The target is large ribosomal subunit protein uL11 from Flavobacteriales incertae sedis.

Target sequence: MIFIKKIIIHFDMNKRILKKIKLQIKGGLANPAPPIGPALGAAGVNIMDFCKKFNSKTEEKKEKLLPVIITIYEDKNFDFIIKQPPISKQLLEICNLEKGSKEPNKIKVGKISWLKIKLIAKNKIIDMNCFNIKSAISMVAGTARSMGIEIF

Starting minibinder sequence: SSPEEEAEIEALLNATDDEFDEIFDNAIAEVDAIAARLVRASSDEDEQERIRMQARKKKEMLLDLYFRLDDERDERAVAAGGGGGRKARRAQQ

The predicted pose of the binder on its target:
Amino acid sequence: MIFIKKIIIHFDMNKRILKKIKLQIKGGLANPAPPIGPALGAAGVNIMDFCKKFNSKTEEKKEKLLPVIITIYEDKNFDFIIKQPPISKQLLEICNLEKGSKEPNKIKVGKISWLKIKLIAKNKIIDMNCFNIKSAISMVAGTARSMGIEIF
Amino acid sequence: SSPEEEAEIEALLNATDDEFDEIFDNAIAEVDAIAARLVRASSDEDEQERIRMQARKKKEMLLDLYFRLDDERDERAVAAGGGGGRKARRAQQ
Repeated sequence: MIFIKKIIIHFDMNKRILKKIKLQIKGGLANPAPPIGPALGAAGVNIMDFCKKFNSKTEEKKEKLLPVIITIYEDKNFDFIIKQPPISKQLLEICNLEKGSKEPNKIKVGKISWLKIKLIAKNKIIDMNCFNIKSAISMVAGTARSMGIEIF
Repeated sequence: SSPEEEAEIEALLNATDDEFDEIFDNAIAEVDAIAARLVRASSDEDEQERIRMQARKKKEMLLDLYFRLDDERDERAVAAGGGGGRKARRAQQ
């Protein structure tokens, strides 16, 4: 696959890290106001570009406070990592539950769509110790079922 | 996008579920293998971190593509009357 191989092959070995910035940002609500604007502005980064990319990645986590590590390179480009909560906490938040079922096989306490299961897995896969994408999805689904959450 | 890239995307959309998953699982594994080799060859901690960050970004790009195509494959299966695509199969895991 030529297209996929282009993604894989090209590592840029000359790109130096200038700075790392740690912030807590509400999902979907990044804007140029403090603390984001001053932190990124001092480093010369395009603040609006960051806000757009962060908000796009965190649409499903609106208003949740997320730890973010922003890596800034010498050429003023950036990457960021969003630390994801544990899978169980994400499931509780989506289902508006305070805790899971004490008897998950007998008492079902919530429902979640497969679309949201896939979204949790997509955002968590890189941090998971999984061999493949299917296993990551199964792990999130298994956690939901173990909490008494049905998947539809 | 070139005609070759468009043909590759169409081939991914037409692949079996197992072929589709294997292609992306292998791509992600290859990113990790290359990154591990480059980190082992490096004694500079900043360089090692750059390699890890690039590997992470590449895996994010591959996962973005995977899930976008997976959604398109499901839409095509539903449009063809295929009984809900692979979502129903995943519910049995």

Every structure and binding outcome here is a computed prediction, with nothing measured at the bench.

Weaker or stronger: how does the binder fare with R56I+K87N?

Result: Neither; predicted binding is about the same. In the binder's third helix, R56 rests against target I81 and I126 and forms a salt bridge with target D127. Isoleucine gives up the bridge and only grazes the other two. In the binder's tail, position 87 has little contact before or after. A new hydrogen bond from binder K59 to target N129 may offset the losses. The starting design remains the current lead.

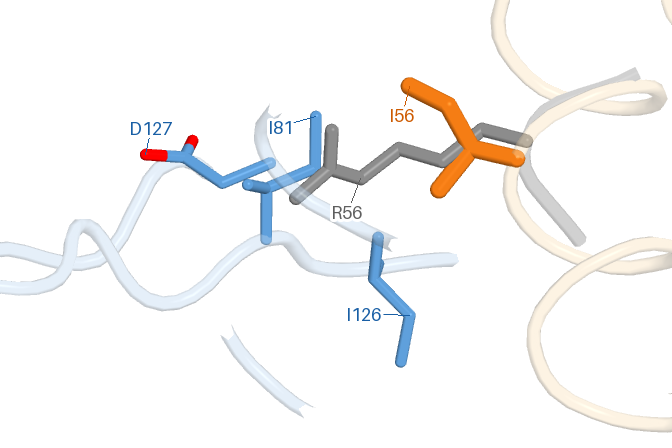
R56I beside target I81, I126 and D127, with the old side chain in gray, the new one in orange and target residues in blue. Here and below, any dashes link polar atoms that lie close in one sampled model; some don't hold up in repeat predictions, and the text doesn't count them.

Does the I9A+R56L variant gain or lose affinity?

Result: It loses a great deal of predicted affinity. In the current lead, I9 of the first helix lies against target F3. Alanine offers less hydrophobic surface, and leucine at binder position 56 cannot form a salt bridge. Either could matter, but the variant cannot be placed reliably on the target, so its contacts are unknown. Both substitutions are dropped.

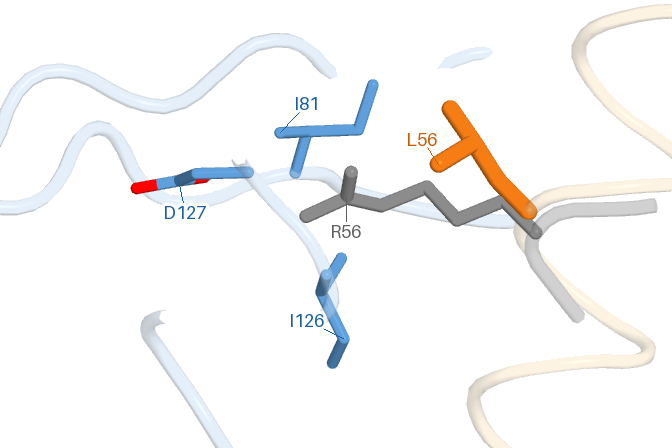
R56L with target I81, I126 and D127.

Would Q93E be worth keeping for binding purposes?

Result: Not especially; predicted binding barely changes. The binder's last residue makes no lasting contact as glutamine or glutamate, so the added charge probably has nothing to pair with. Q93 stays.

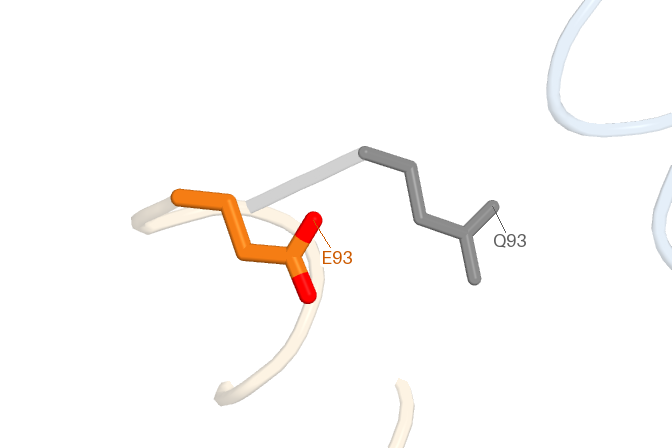
Q93E, with the old binder overlaid on the new pose and no target residue near enough to draw.

Could L38F weaken the interaction?

Result: Unlikely; it is predicted to stay similar. L38, in the binder's second helix, sits against target F11, and phenylalanine does the same. Leucine apparently supplies enough hydrophobic surface already, and it is retained.

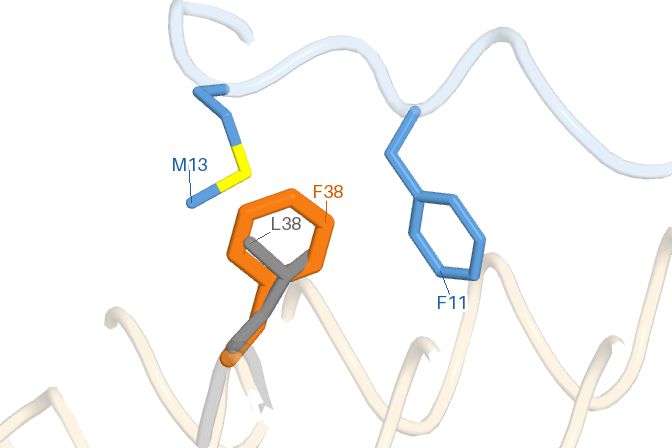
L38F with target F11 and M13.

If K87S were made, would binding suffer?

Result: No, binding is predicted to improve. The tail lysine only brushes target W114, L115 and K118. Serine forms a hydrogen bond to that K118, and binder R90 gains a backbone hydrogen bond to target W114. A small, neutral side chain may settle beside the target's lysine more easily than another positive charge does. Asparagine is also neutral, but it brought no gain alongside R56I, so charge may not be the whole story. The K87S variant becomes the current lead.

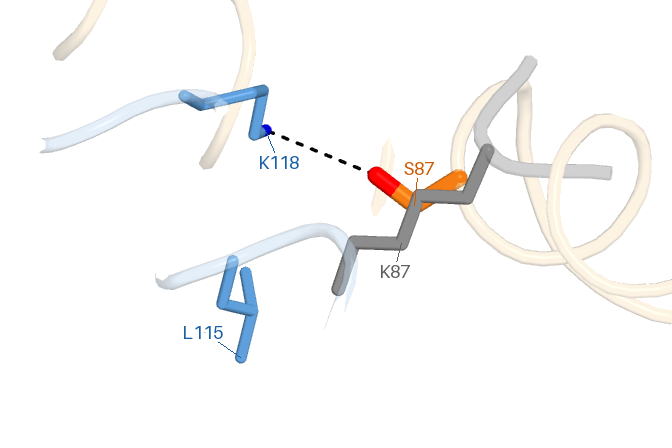
K87S with target L115 and K118.

True or false: would I23V+R90W outperform the current lead?

Result: True, it is predicted to bind better. Binder position 23 skims target M1 and I4 with either side chain. At binder position 90, tryptophan keeps arginine's packing and backbone hydrogen bond with target W114, and also reaches target K118, K134 and I137. A broad aromatic ring suits such a patch, since even lysines offer nonpolar stems.

Binder Q93 now lies against target W114 and makes a backbone hydrogen bond to target R145. The gain comes despite binder S87 losing its hydrogen bond and binder R89 approaching the similarly charged target K134. The contacts point to R90W, though this pair alone cannot assign credit. Both substitutions join the current lead.

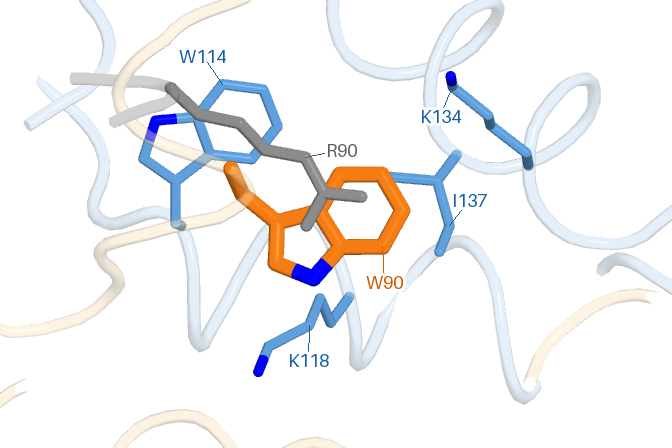
R90W with target W114, K118, K134 and I137.

Is the binder weaker or stronger with W90R?

Result: Weaker, by prediction. Arginine holds on to target W114 but loses the packing against target K118, K134 and I137, and binder Q93 lets go of its partners. Because V23 stays in place, this reversal isolates the tryptophan and shows that it contributes. W90 is kept.

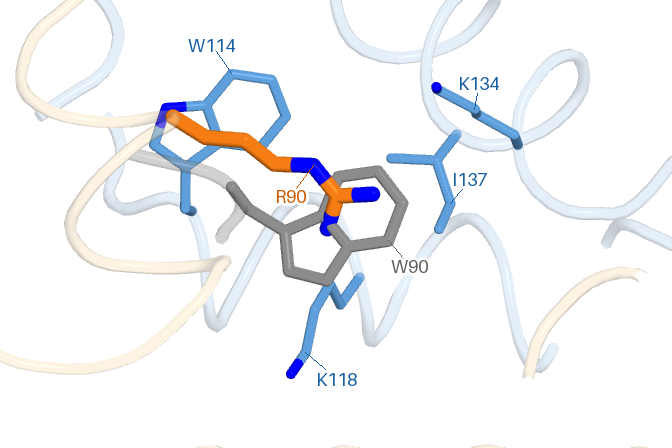
W90R with target W114, K118, K134 and I137.

Does D32N+W90R gain or lose affinity for the target?

Result: It loses predicted affinity. Binder position 32 goes from no stable contact to a glancing one with target N129. Arginine again covers only W114 of the target patch, and here its charge sits close to target K118. New contacts from binder I28, K59 and L63 do not make up the difference. Losing the tryptophan is the likely cause, and neither substitution is adopted.

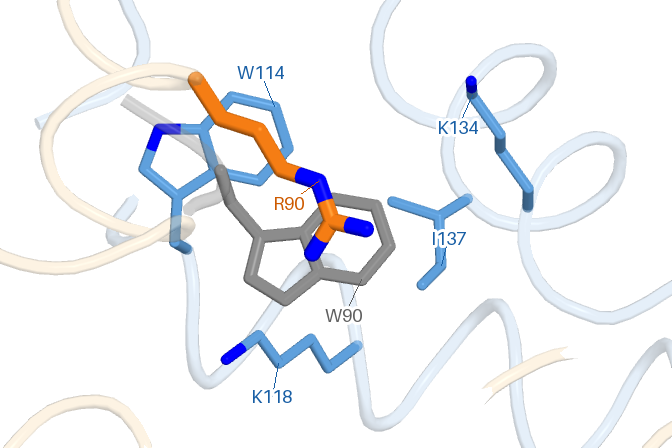
W90R from the D32N+W90R variant, with target W114, K118, K134 and I137.

If F24L were adopted, would it be worth keeping?

Result: No, predicted binding declines sharply. F24, in the binder's second helix, presses against target I4, whereas leucine meets target I133 instead. Binder I28 and L63 both lose their hold on that I133. Gains elsewhere, including a salt bridge from binder D18 to target K134, fail to compensate. The phenyl ring may keep this hydrophobic cluster organized in a way the smaller, branched leucine cannot.

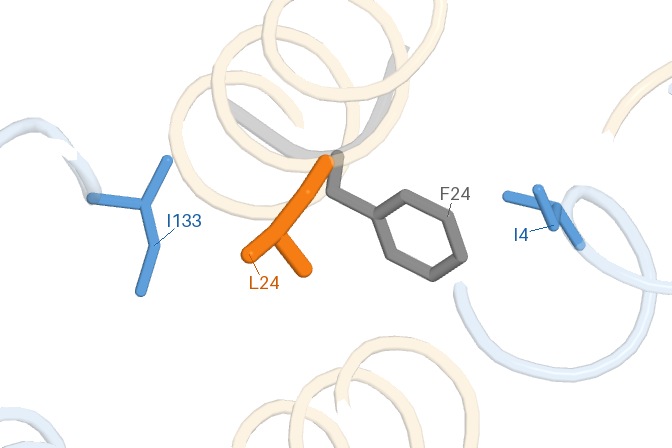
F24L with target I4 and I133.

Could D21E+F24Y weaken the interaction?

Result: Yes, it is predicted to weaken it greatly. Binder position 21 stays marginal, grazing target I133 as well as K134, and tyrosine still meets target I4. Farther away, binder W90 loses its backbone hydrogen bond to target W114, and binder Q93 loses its packing there. The local contacts do not explain so large a drop. Tyrosine's hydroxyl may fit poorly in nonpolar surroundings, but its effect cannot be separated from that of D21E. The current lead stands.

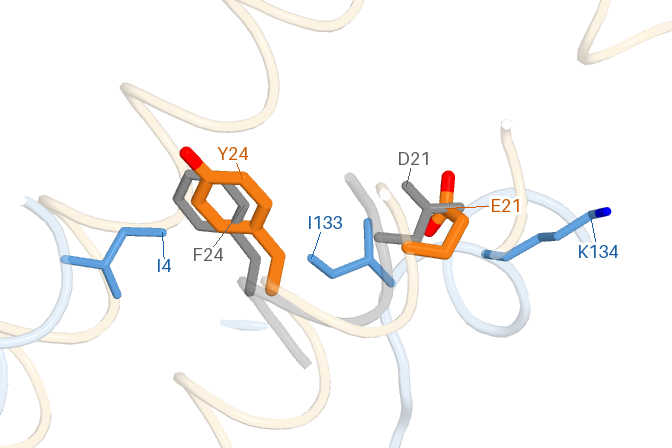
D21E+F24Y with target I4, I133 and K134.

Would binding suffer with E4I?

Result: No, it is expected to hold steady. Position 4, in the binder's first helix, only just reaches target I2 with either side chain. The salt bridge from binder E5 to target K6 disappears at little apparent cost. E4I is not carried forward.

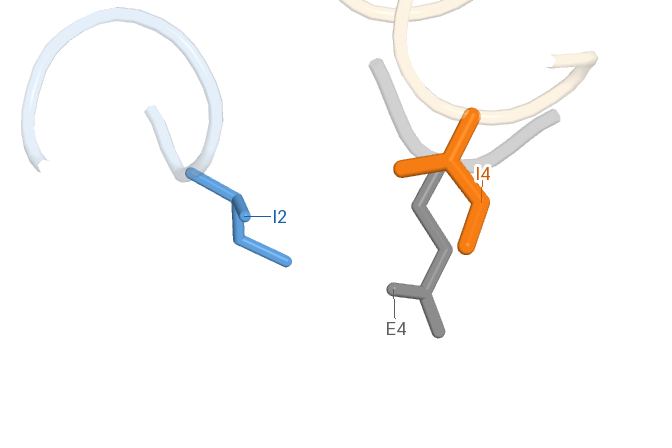
E4I with target I2.

True or false: would F67Q bind better than the current lead?

Result: False, it is predicted to fall far short. From the binder's third helix, F67 nestles against target I125, I137, K118 and K122. Polar glutamine keeps only a faint contact with K118. Binder D71 also loses its salt bridge to that lysine, and binder I28 and K59 lose packing. The ring seems to cover a hydrophobic patch while supporting the contacts around it, and F67 stays.

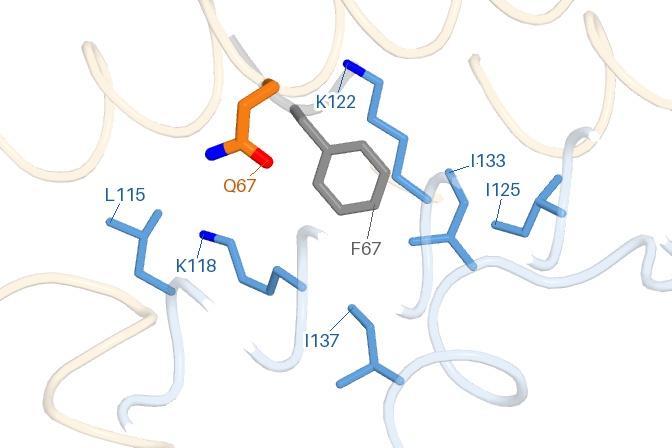
F67Q with target L115, K118, K122, I125, I133 and I137.

Weaker or stronger: what about D70E+W90R?

Result: Predicted binding is weaker. Glutamate at binder position 70 preserves the salt bridge to target K118, although neighboring binder D71 loses its own. Arginine forfeits the tryptophan's wider packing and puts a positive charge near the same lysine. W90R could account for the decline by itself, and the pair is set aside.

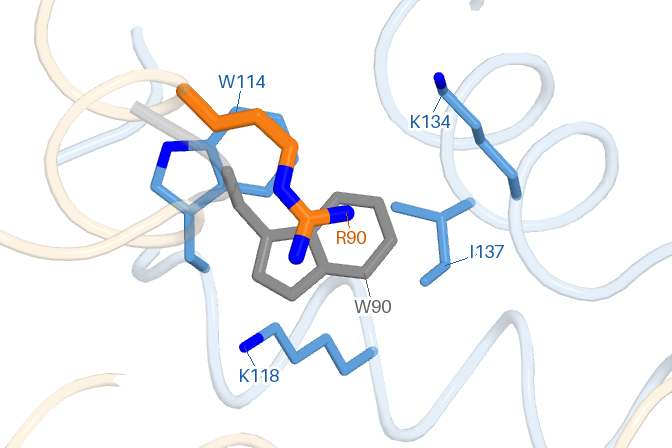
W90R from the D70E+W90R variant, with target W114, K118, K134 and I137.

Does the A11M+W90R variant gain or lose affinity?

Result: Its computed affinity falls. Binder A11 has no regular partner, and methionine merely brushes target M1. Arginine retains target W114 but gives up the rest of the patch, and binder Q93 disengages. A new contact between binder A91 and target F152 is apparently too little to compensate, so the current lead is unchanged.

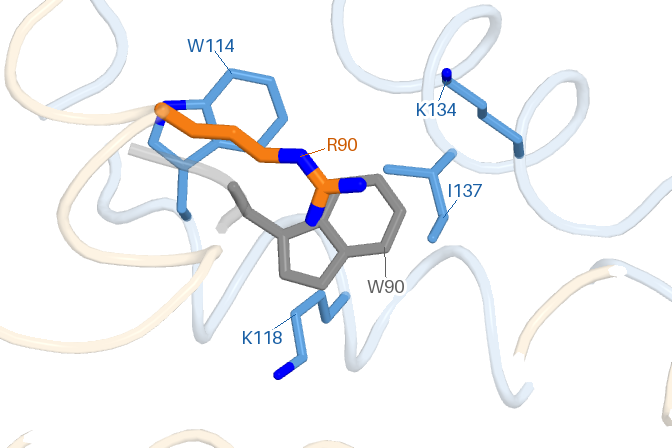
W90R from the A11M+W90R variant, with target W114, K118, K134 and I137.

Would A11M on its own be worth keeping?

Result: Not especially; modelled binding hardly moves. Neither alanine nor methionine engages the target consistently here, which supports W90R as the cause of the previous loss. A11 remains.

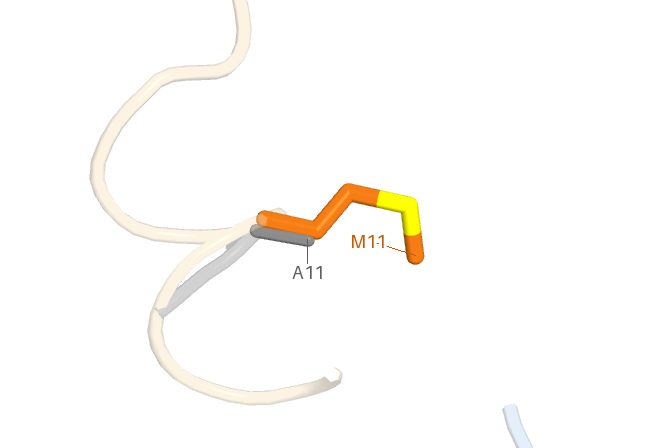
A11M, with no target residue close enough to draw.

The best design overall carries I23V+K87S+R90W and is predicted to bind far better than the starting design, with a confidently modelled interface.

Final sequence: SSPEEEAEIEALLNATDDEFDEVFDNAIAEVDAIAARLVRASSDEDEQERIRMQARKKKEMLLDLYFRLDDERDERAVAAGGGGGRSARWAQQ

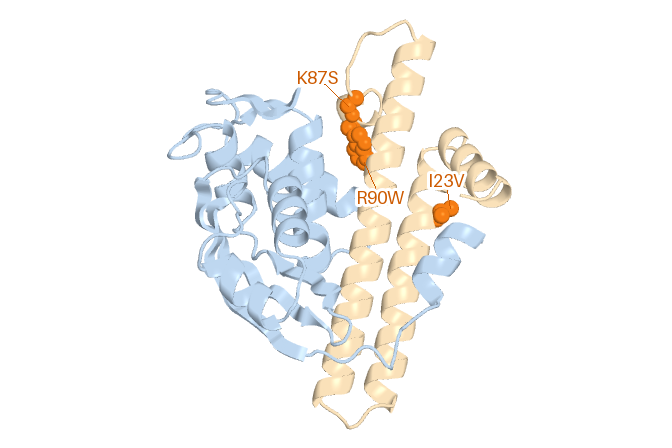
The whole final complex, with the target in pale blue, the binder in pale orange and the side chains that differ from the start as orange spheres.

For this target, the predictions favor a binder with three aromatic anchors: F24 against target I4, F67 against target K118, K122, I125 and I137, and W90 across target W114, K118, K134 and I137. They also favor a small serine over lysine at binder position 87. Around these, the modelled binder covers target F11 with nonpolar side chains, where leucine or phenylalanine serves at position 38, and sets its acidic D70, D71 and D74 against target K118.

The predictions argue against leucine at binder position 24, glutamine at 67 and arginine at 90, and against the pairs D21E+F24Y and I9A+R56L. The substitutions tried at binder positions 4, 11 and 93, each with little or no contact at the time, offer nothing. Above all, the predictions favor keeping broad rings over the target's hydrophobic patches and the lysines that border them.